The binder covers a β-sheet face of the Activator of Hsp90 ATPase homologue 1/2-like C-terminal domain-containing protein from Alphaproteobacteria. Hydrophobic side chains fill the middle of this surface, with charged ones around the rim.

Target: MSERIEQEEIINASAADIYAALTQADIFREMTGPPAEISADEGGEFSLFGGFITGRNIELVSGVRLVQAWRSKSWDEGVYSVVLFTFEEADGKTLVKLVHTGFPVDQKPHLEEGWHKNYWSNLSQKFG

Starting design, a 64-residue minibinder that meets the sheet with its second and third helices: SAFAYLAKKLEKAKNPEERFVVIVKLLTRIEINLKKYKDDPEVQKLLEDYEDAMWEAFKEVRKQ

All structures and binding effects here are computed, not measured. Each round makes swaps in the parent, the best design so far, and only an improved variant replaces it. Swaps always refer to the binder.

Does E51G with W55E help or hurt? It is predicted to hurt badly. In the parent's third helix, Glu51 forms a salt bridge with the target's Arg4, and Trp55 lies against the target's Val82, Thr101 and Gly102. The variant cannot be placed reliably. Lost charge pairing and a carboxylate in place of a large ring are both plausible causes.

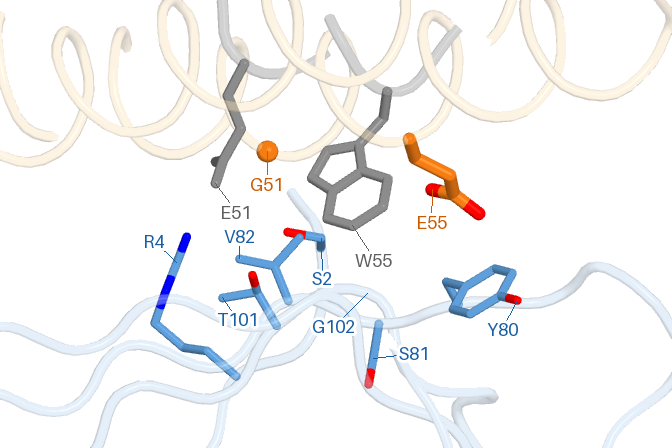
W55E and E51G, laid onto the parent's pose near target Arg4, Val82 and Thr101, with old side chains gray, new ones orange and target residues blue. These views use one predicted model apiece and draw its polar contacts as dashes; only those that persist from model to model count as bonds in the text.

What is the verdict on V21I with T28A? A predicted help, and this becomes the parent. On the second helix, Ile21 keeps valine's contacts with the target's Glu42 and Ile58. Ala28 still touches the target's Val67 but gives up Leu84, which the binder's Ile32 now reaches. A larger hydrophobe at 21 and a small helix former at 28 may fit the sheet better, though neither swap is tested alone.

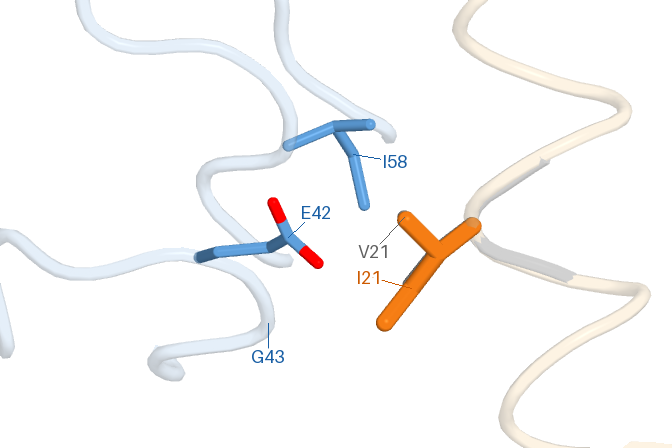
V21I beside target Glu42, Gly43 and Ile58.

Up, down or flat: where do V24A and E31Q take predicted binding? Flat. Ala24 retains the target's Ile58 but no longer reaches Val82. Gln31 trades the salt bridge with the target's Arg4 for a hydrogen bond and stays against Val99 and Thr101, suggesting that a neutral polar group can serve here.

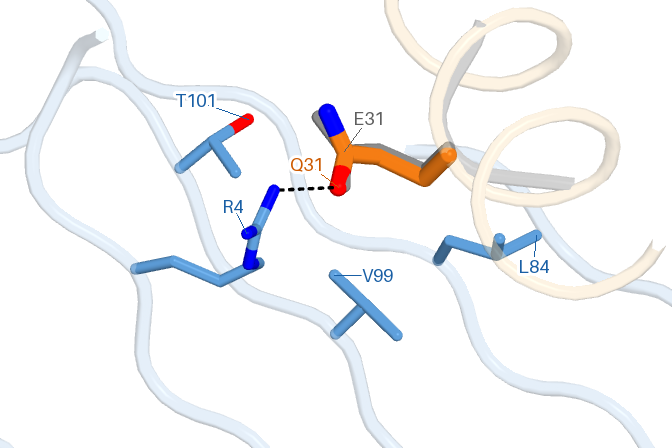
E31Q among target Arg4, Val99 and Thr101.

Would E17N with W55E bind more weakly than the parent, or more strongly? Far more weakly, by prediction. The parent's Glu17 pairs with the target's Arg56, while Trp55 covers Ser81, Val82, Thr101 and Gly102. No dependable binding arrangement emerges for the variant. Sharing W55E with the first round puts suspicion on that swap.

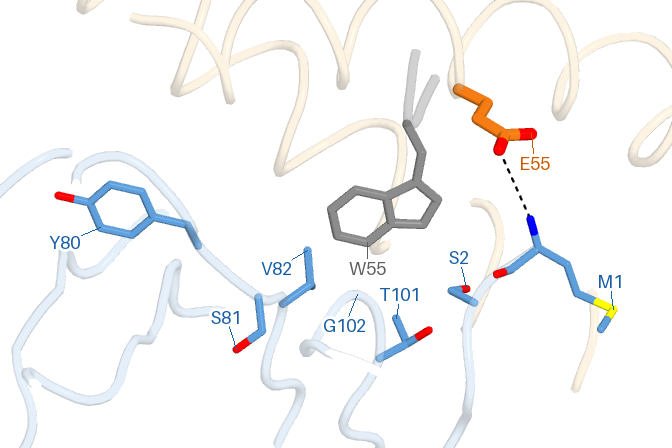
W55E near target Ser81, Val82, Thr101 and Gly102.

Are D52Y and Q64Y likely to strengthen binding? No, they are predicted to be neutral. Tyr52, on the third helix, loses aspartate's hydrogen bond to the backbone of the target's Met1. Position 64, at the binder's tail, has no lasting hold on the target before or after. Neither ring finds a surface to settle on.

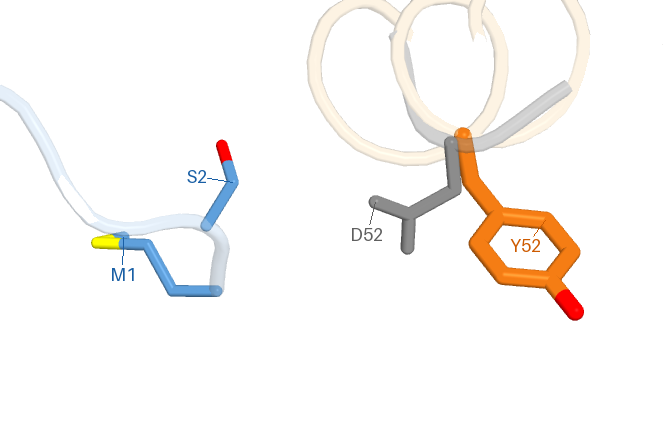
D52Y near target Met1 and Ser2.

Does E31N with Q64D help or hurt? Neither, in the prediction. Asn31 hydrogen-bonds to the target's Arg4 and Thr101 and still touches Val99, which may make up for the lost salt bridge. Asp64, like the glutamine before it, stays unengaged.

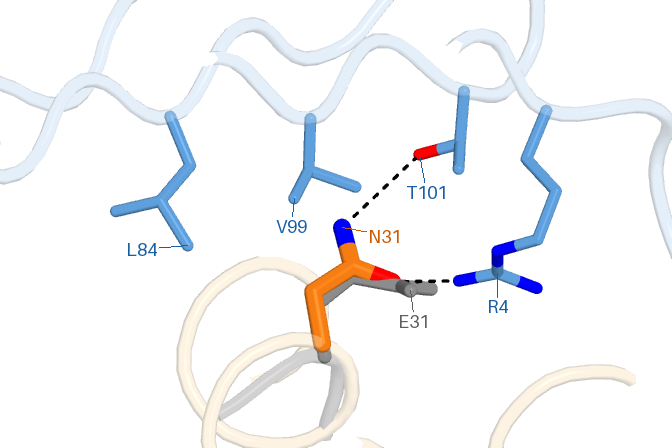
E31N among target Arg4, Val99 and Thr101.

And the verdict on E31D with E48Q? A large predicted hindrance. Asp31 keeps the salt bridge to the target's Arg4 and the contact with Val99, but loses Thr101, and the binder's Lys35 parts from the target's Glu6. On the third helix, Gln48 touches the target's Met1 as glutamate did. These modest changes do not fully explain the drop, especially as the equally short asparagine is tolerated at 31.

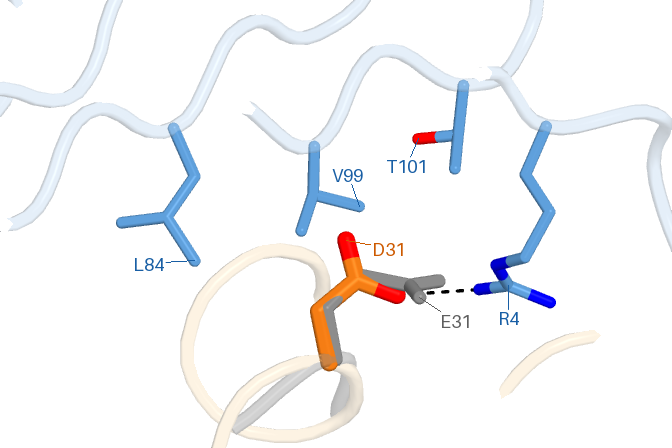
E31D among target Arg4, Val99 and Thr101.

Do L34M and K35E send predicted binding up, down or nowhere? It stays flat. Late in the second helix, Met34 only grazes the target's Arg4, as leucine did. Reversing the charge at 35 removes the salt bridge to the target's Glu6, so that pair seems dispensable, perhaps because water competes for charges at the rim.

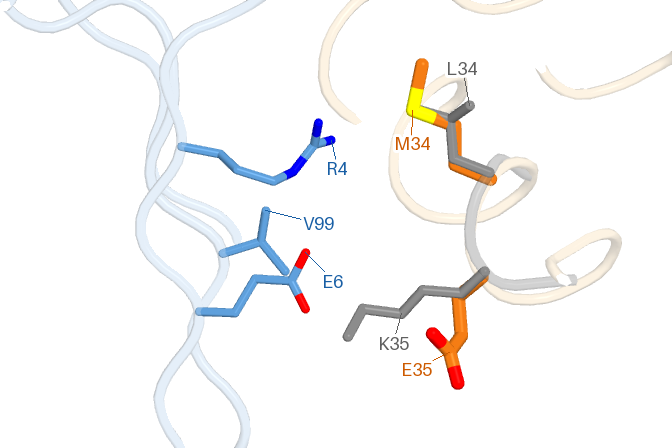
K35E and L34M near target Arg4, Glu6 and Val99.

Would E17D with I32E be weaker or stronger? The prediction is roughly equal. Asp17 preserves the salt bridge with the target's Arg56. Glu32 still rests against the target's Leu84 and adds a salt bridge to Arg65, while the binder's Ile21 picks up the target's Gly43. The new charge pair may merely offset the loss of a hydrophobic side chain.

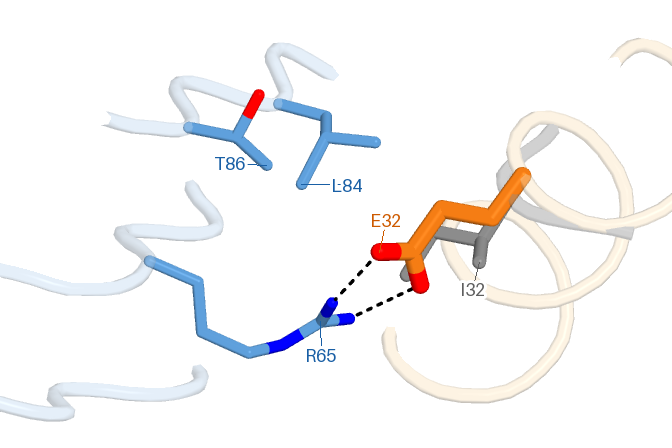
I32E beside target Arg65, Leu84 and Thr86.

Is F20Q with E31D likely to strengthen binding? No, it is predicted to weaken it greatly, leaving the binder's position uncertain. The parent's Phe20, on the second helix, nestles among the target's Arg56, Ile58, Ala69 and Tyr80, a largely hydrophobic site that glutamine should fill poorly. But E31D also appears in an earlier large drop, so F20Q cannot be singled out.

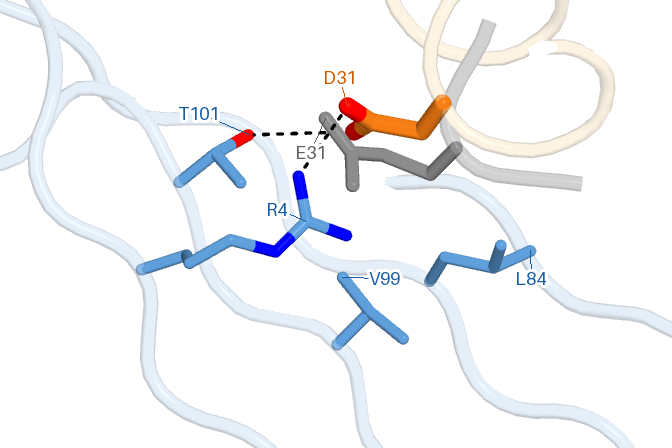
E31D near target Arg4, Leu84, Val99 and Thr101.

Does K25R with K35Q help or hurt? Neither, as modelled. Arg25 keeps lysine's contact with the target's Ile58 and its salt bridge to Glu42, and also pairs with Glu59. The binder's Arg62 gains a hydrogen bond to the backbone of the target's Tyr80, while Gln35 lets go of Glu6. Rearranging these peripheral polar links brings no net gain.

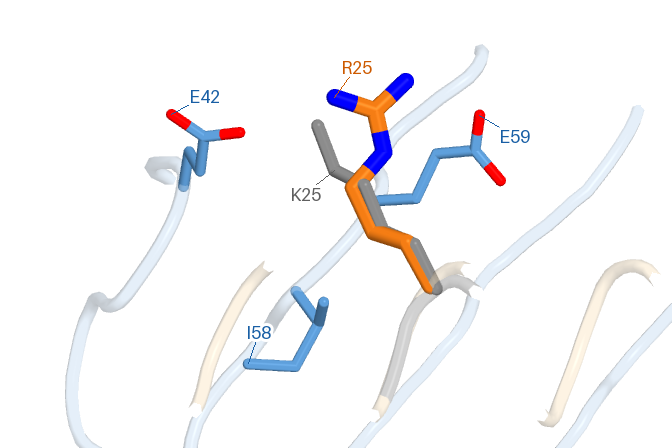
K25R beside target Glu42, Ile58 and Glu59.

How about F3L with R29H? A predicted help, and both swaps pass into the new parent. Arg29, on the second helix, sits near the target's like-charged Arg65. His29 instead leans on the target's Glu59 and hydrogen-bonds to it, and the binder's Lys25 now touches Glu59 too. Relief of repulsion is a plausible reason. Position 3, on the first helix, makes no stable target contact either way, but an indirect contribution remains possible.

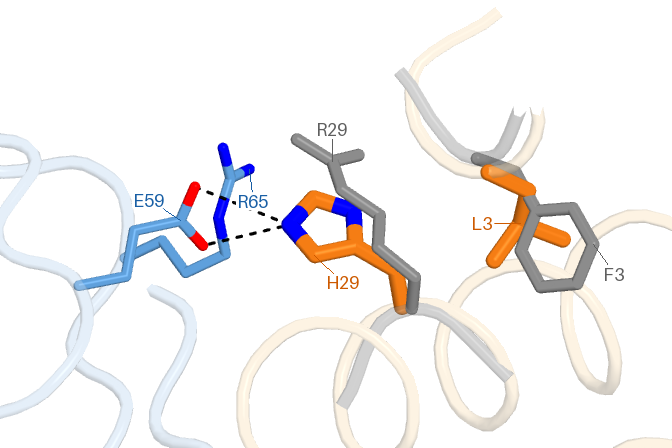
R29H and F3L, with target Glu59 and Arg65.

Up, down or flat for D52E with W55E? Predicted binding goes sharply down, and the variant finds no reliable placement. Asp52 has no persistent target contact in this parent, so the likelier cause is removing Trp55 from the target's Val82, Thr101 and Gly102.

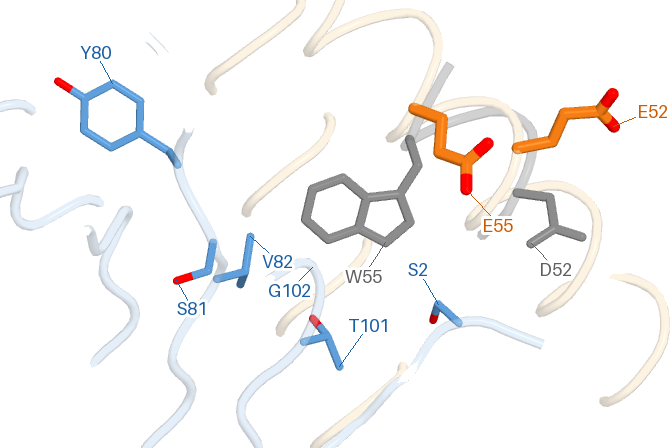
W55E and D52E, laid onto the parent's pose near target Val82, Thr101 and Gly102.

Would E31Q with W55E bind more weakly or more strongly? Much more weakly, the prediction says, with no well-defined complex. Glutamine would remove both Glu31's salt bridge to the target's Arg4 and its unfavorable closeness to Glu6. Since E31Q is tolerated alongside V24A, the loss of the tryptophan's broad, flat contact is again the better explanation.

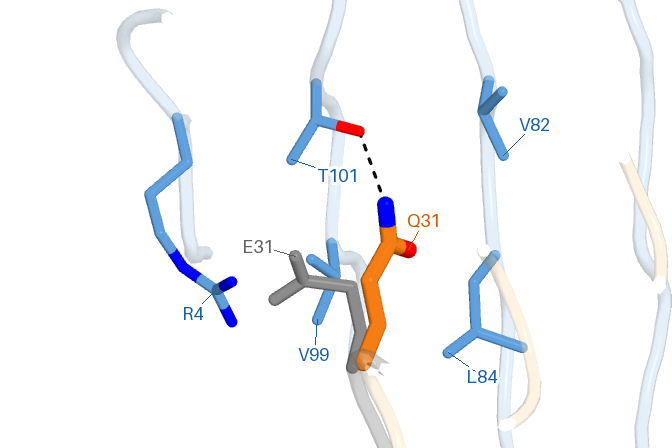
E31Q near target Arg4, Val99 and Thr101.

Is E51G with W55E likely to strengthen binding in the current parent? No, it is predicted to weaken it severely. The binder shifts on the target, and neither Gly51 nor Glu55 holds a contact. The binder's His29 also leaves the target's Glu59, and Lys35 leaves Glu6, so the disruption extends to the second helix.

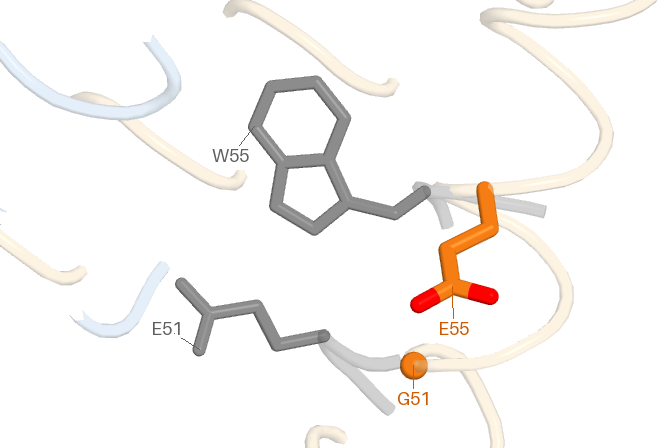
W55E and E51G, with the old binder laid onto the new pose and no target residue close enough to draw.

Does E17N with E51G help or hurt? Neither, by prediction. Asn17 holds the target's Arg56 through a hydrogen bond, and Gly51 gives up Arg4. Elsewhere, the binder's Ile21 and Arg62 reach the target's Gly43 and Gly78, respectively, and Glu31 is no longer near Glu6. Both swaps accompany W55E in earlier large drops, so their tolerance here further implicates that swap.

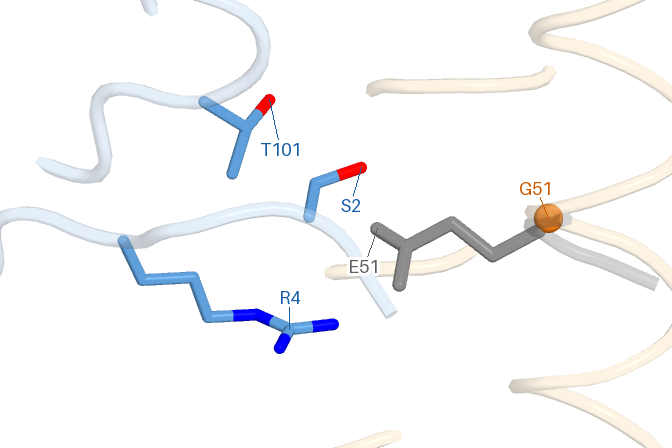
E51G near target Ser2, Arg4 and Thr101.

What is the verdict on V24A with E51G? Little predicted change. Ala24 again keeps the target's Ile58 and loses Val82, and Gly51 abandons Arg4. The binder's Glu31 now lies against Arg4 and clear of Glu6, and Ile21 touches the target's Gly43. These small adjustments may compensate for the trimmed side chains.

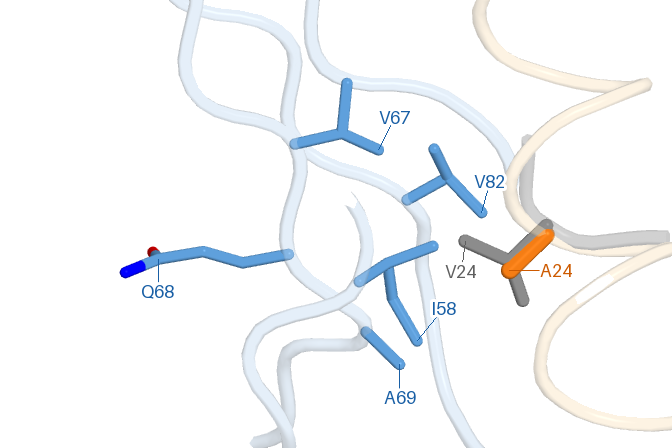
V24A near target Ile58, Val67 and Val82.

The best design overall carries F3L, V21I, T28A and R29H. It is predicted to bind far better than the start, and its interface is modelled with confidence.

Final design: SALAYLAKKLEKAKNPEERFIVIVKLLAHIEINLKKYKDDPEVQKLLEDYEDAMWEAFKEVRKQ

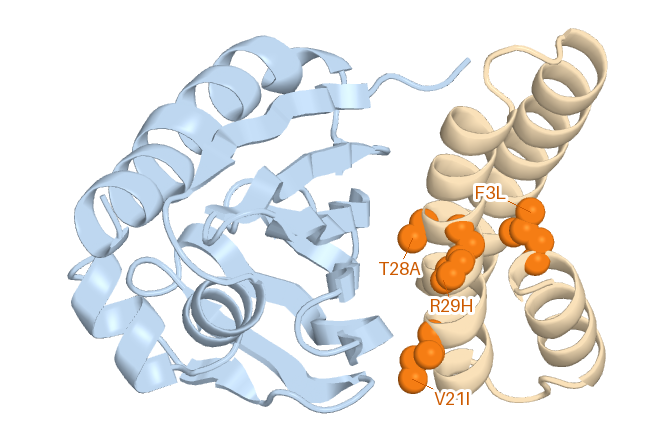
The whole final complex, with the target pale blue, the binder pale orange and side chains that differ from the start as orange spheres.

For this target, the predictions favor hydrophobic coverage of the sheet. Keep Trp55 over the target's Val82, Thr101 and Gly102: every variant with glutamate there fares far worse. Phe20, against the target's Ile58, Ala69 and Tyr80, also looks worth keeping, on less direct evidence. Ile21 by the target's Ile58 and a small Ala28 by Val67 are favored as a pair, with Ile32 covering Leu84, while position 24 accepts valine or alanine.

At the rim, the predictions favor histidine over arginine at 29, near the target's Glu59 and Arg65, at least in combination with Leu3. Position 25 suits lysine or arginine facing the target's Glu42. Position 31 accepts glutamate, glutamine or asparagine facing the target's Arg4, but aspartate is best avoided, as both variants containing it drop steeply. The salt bridges from binder positions 17, 35 and 51 appear expendable, and adding charge pairs at the rim brings no clear predicted benefit.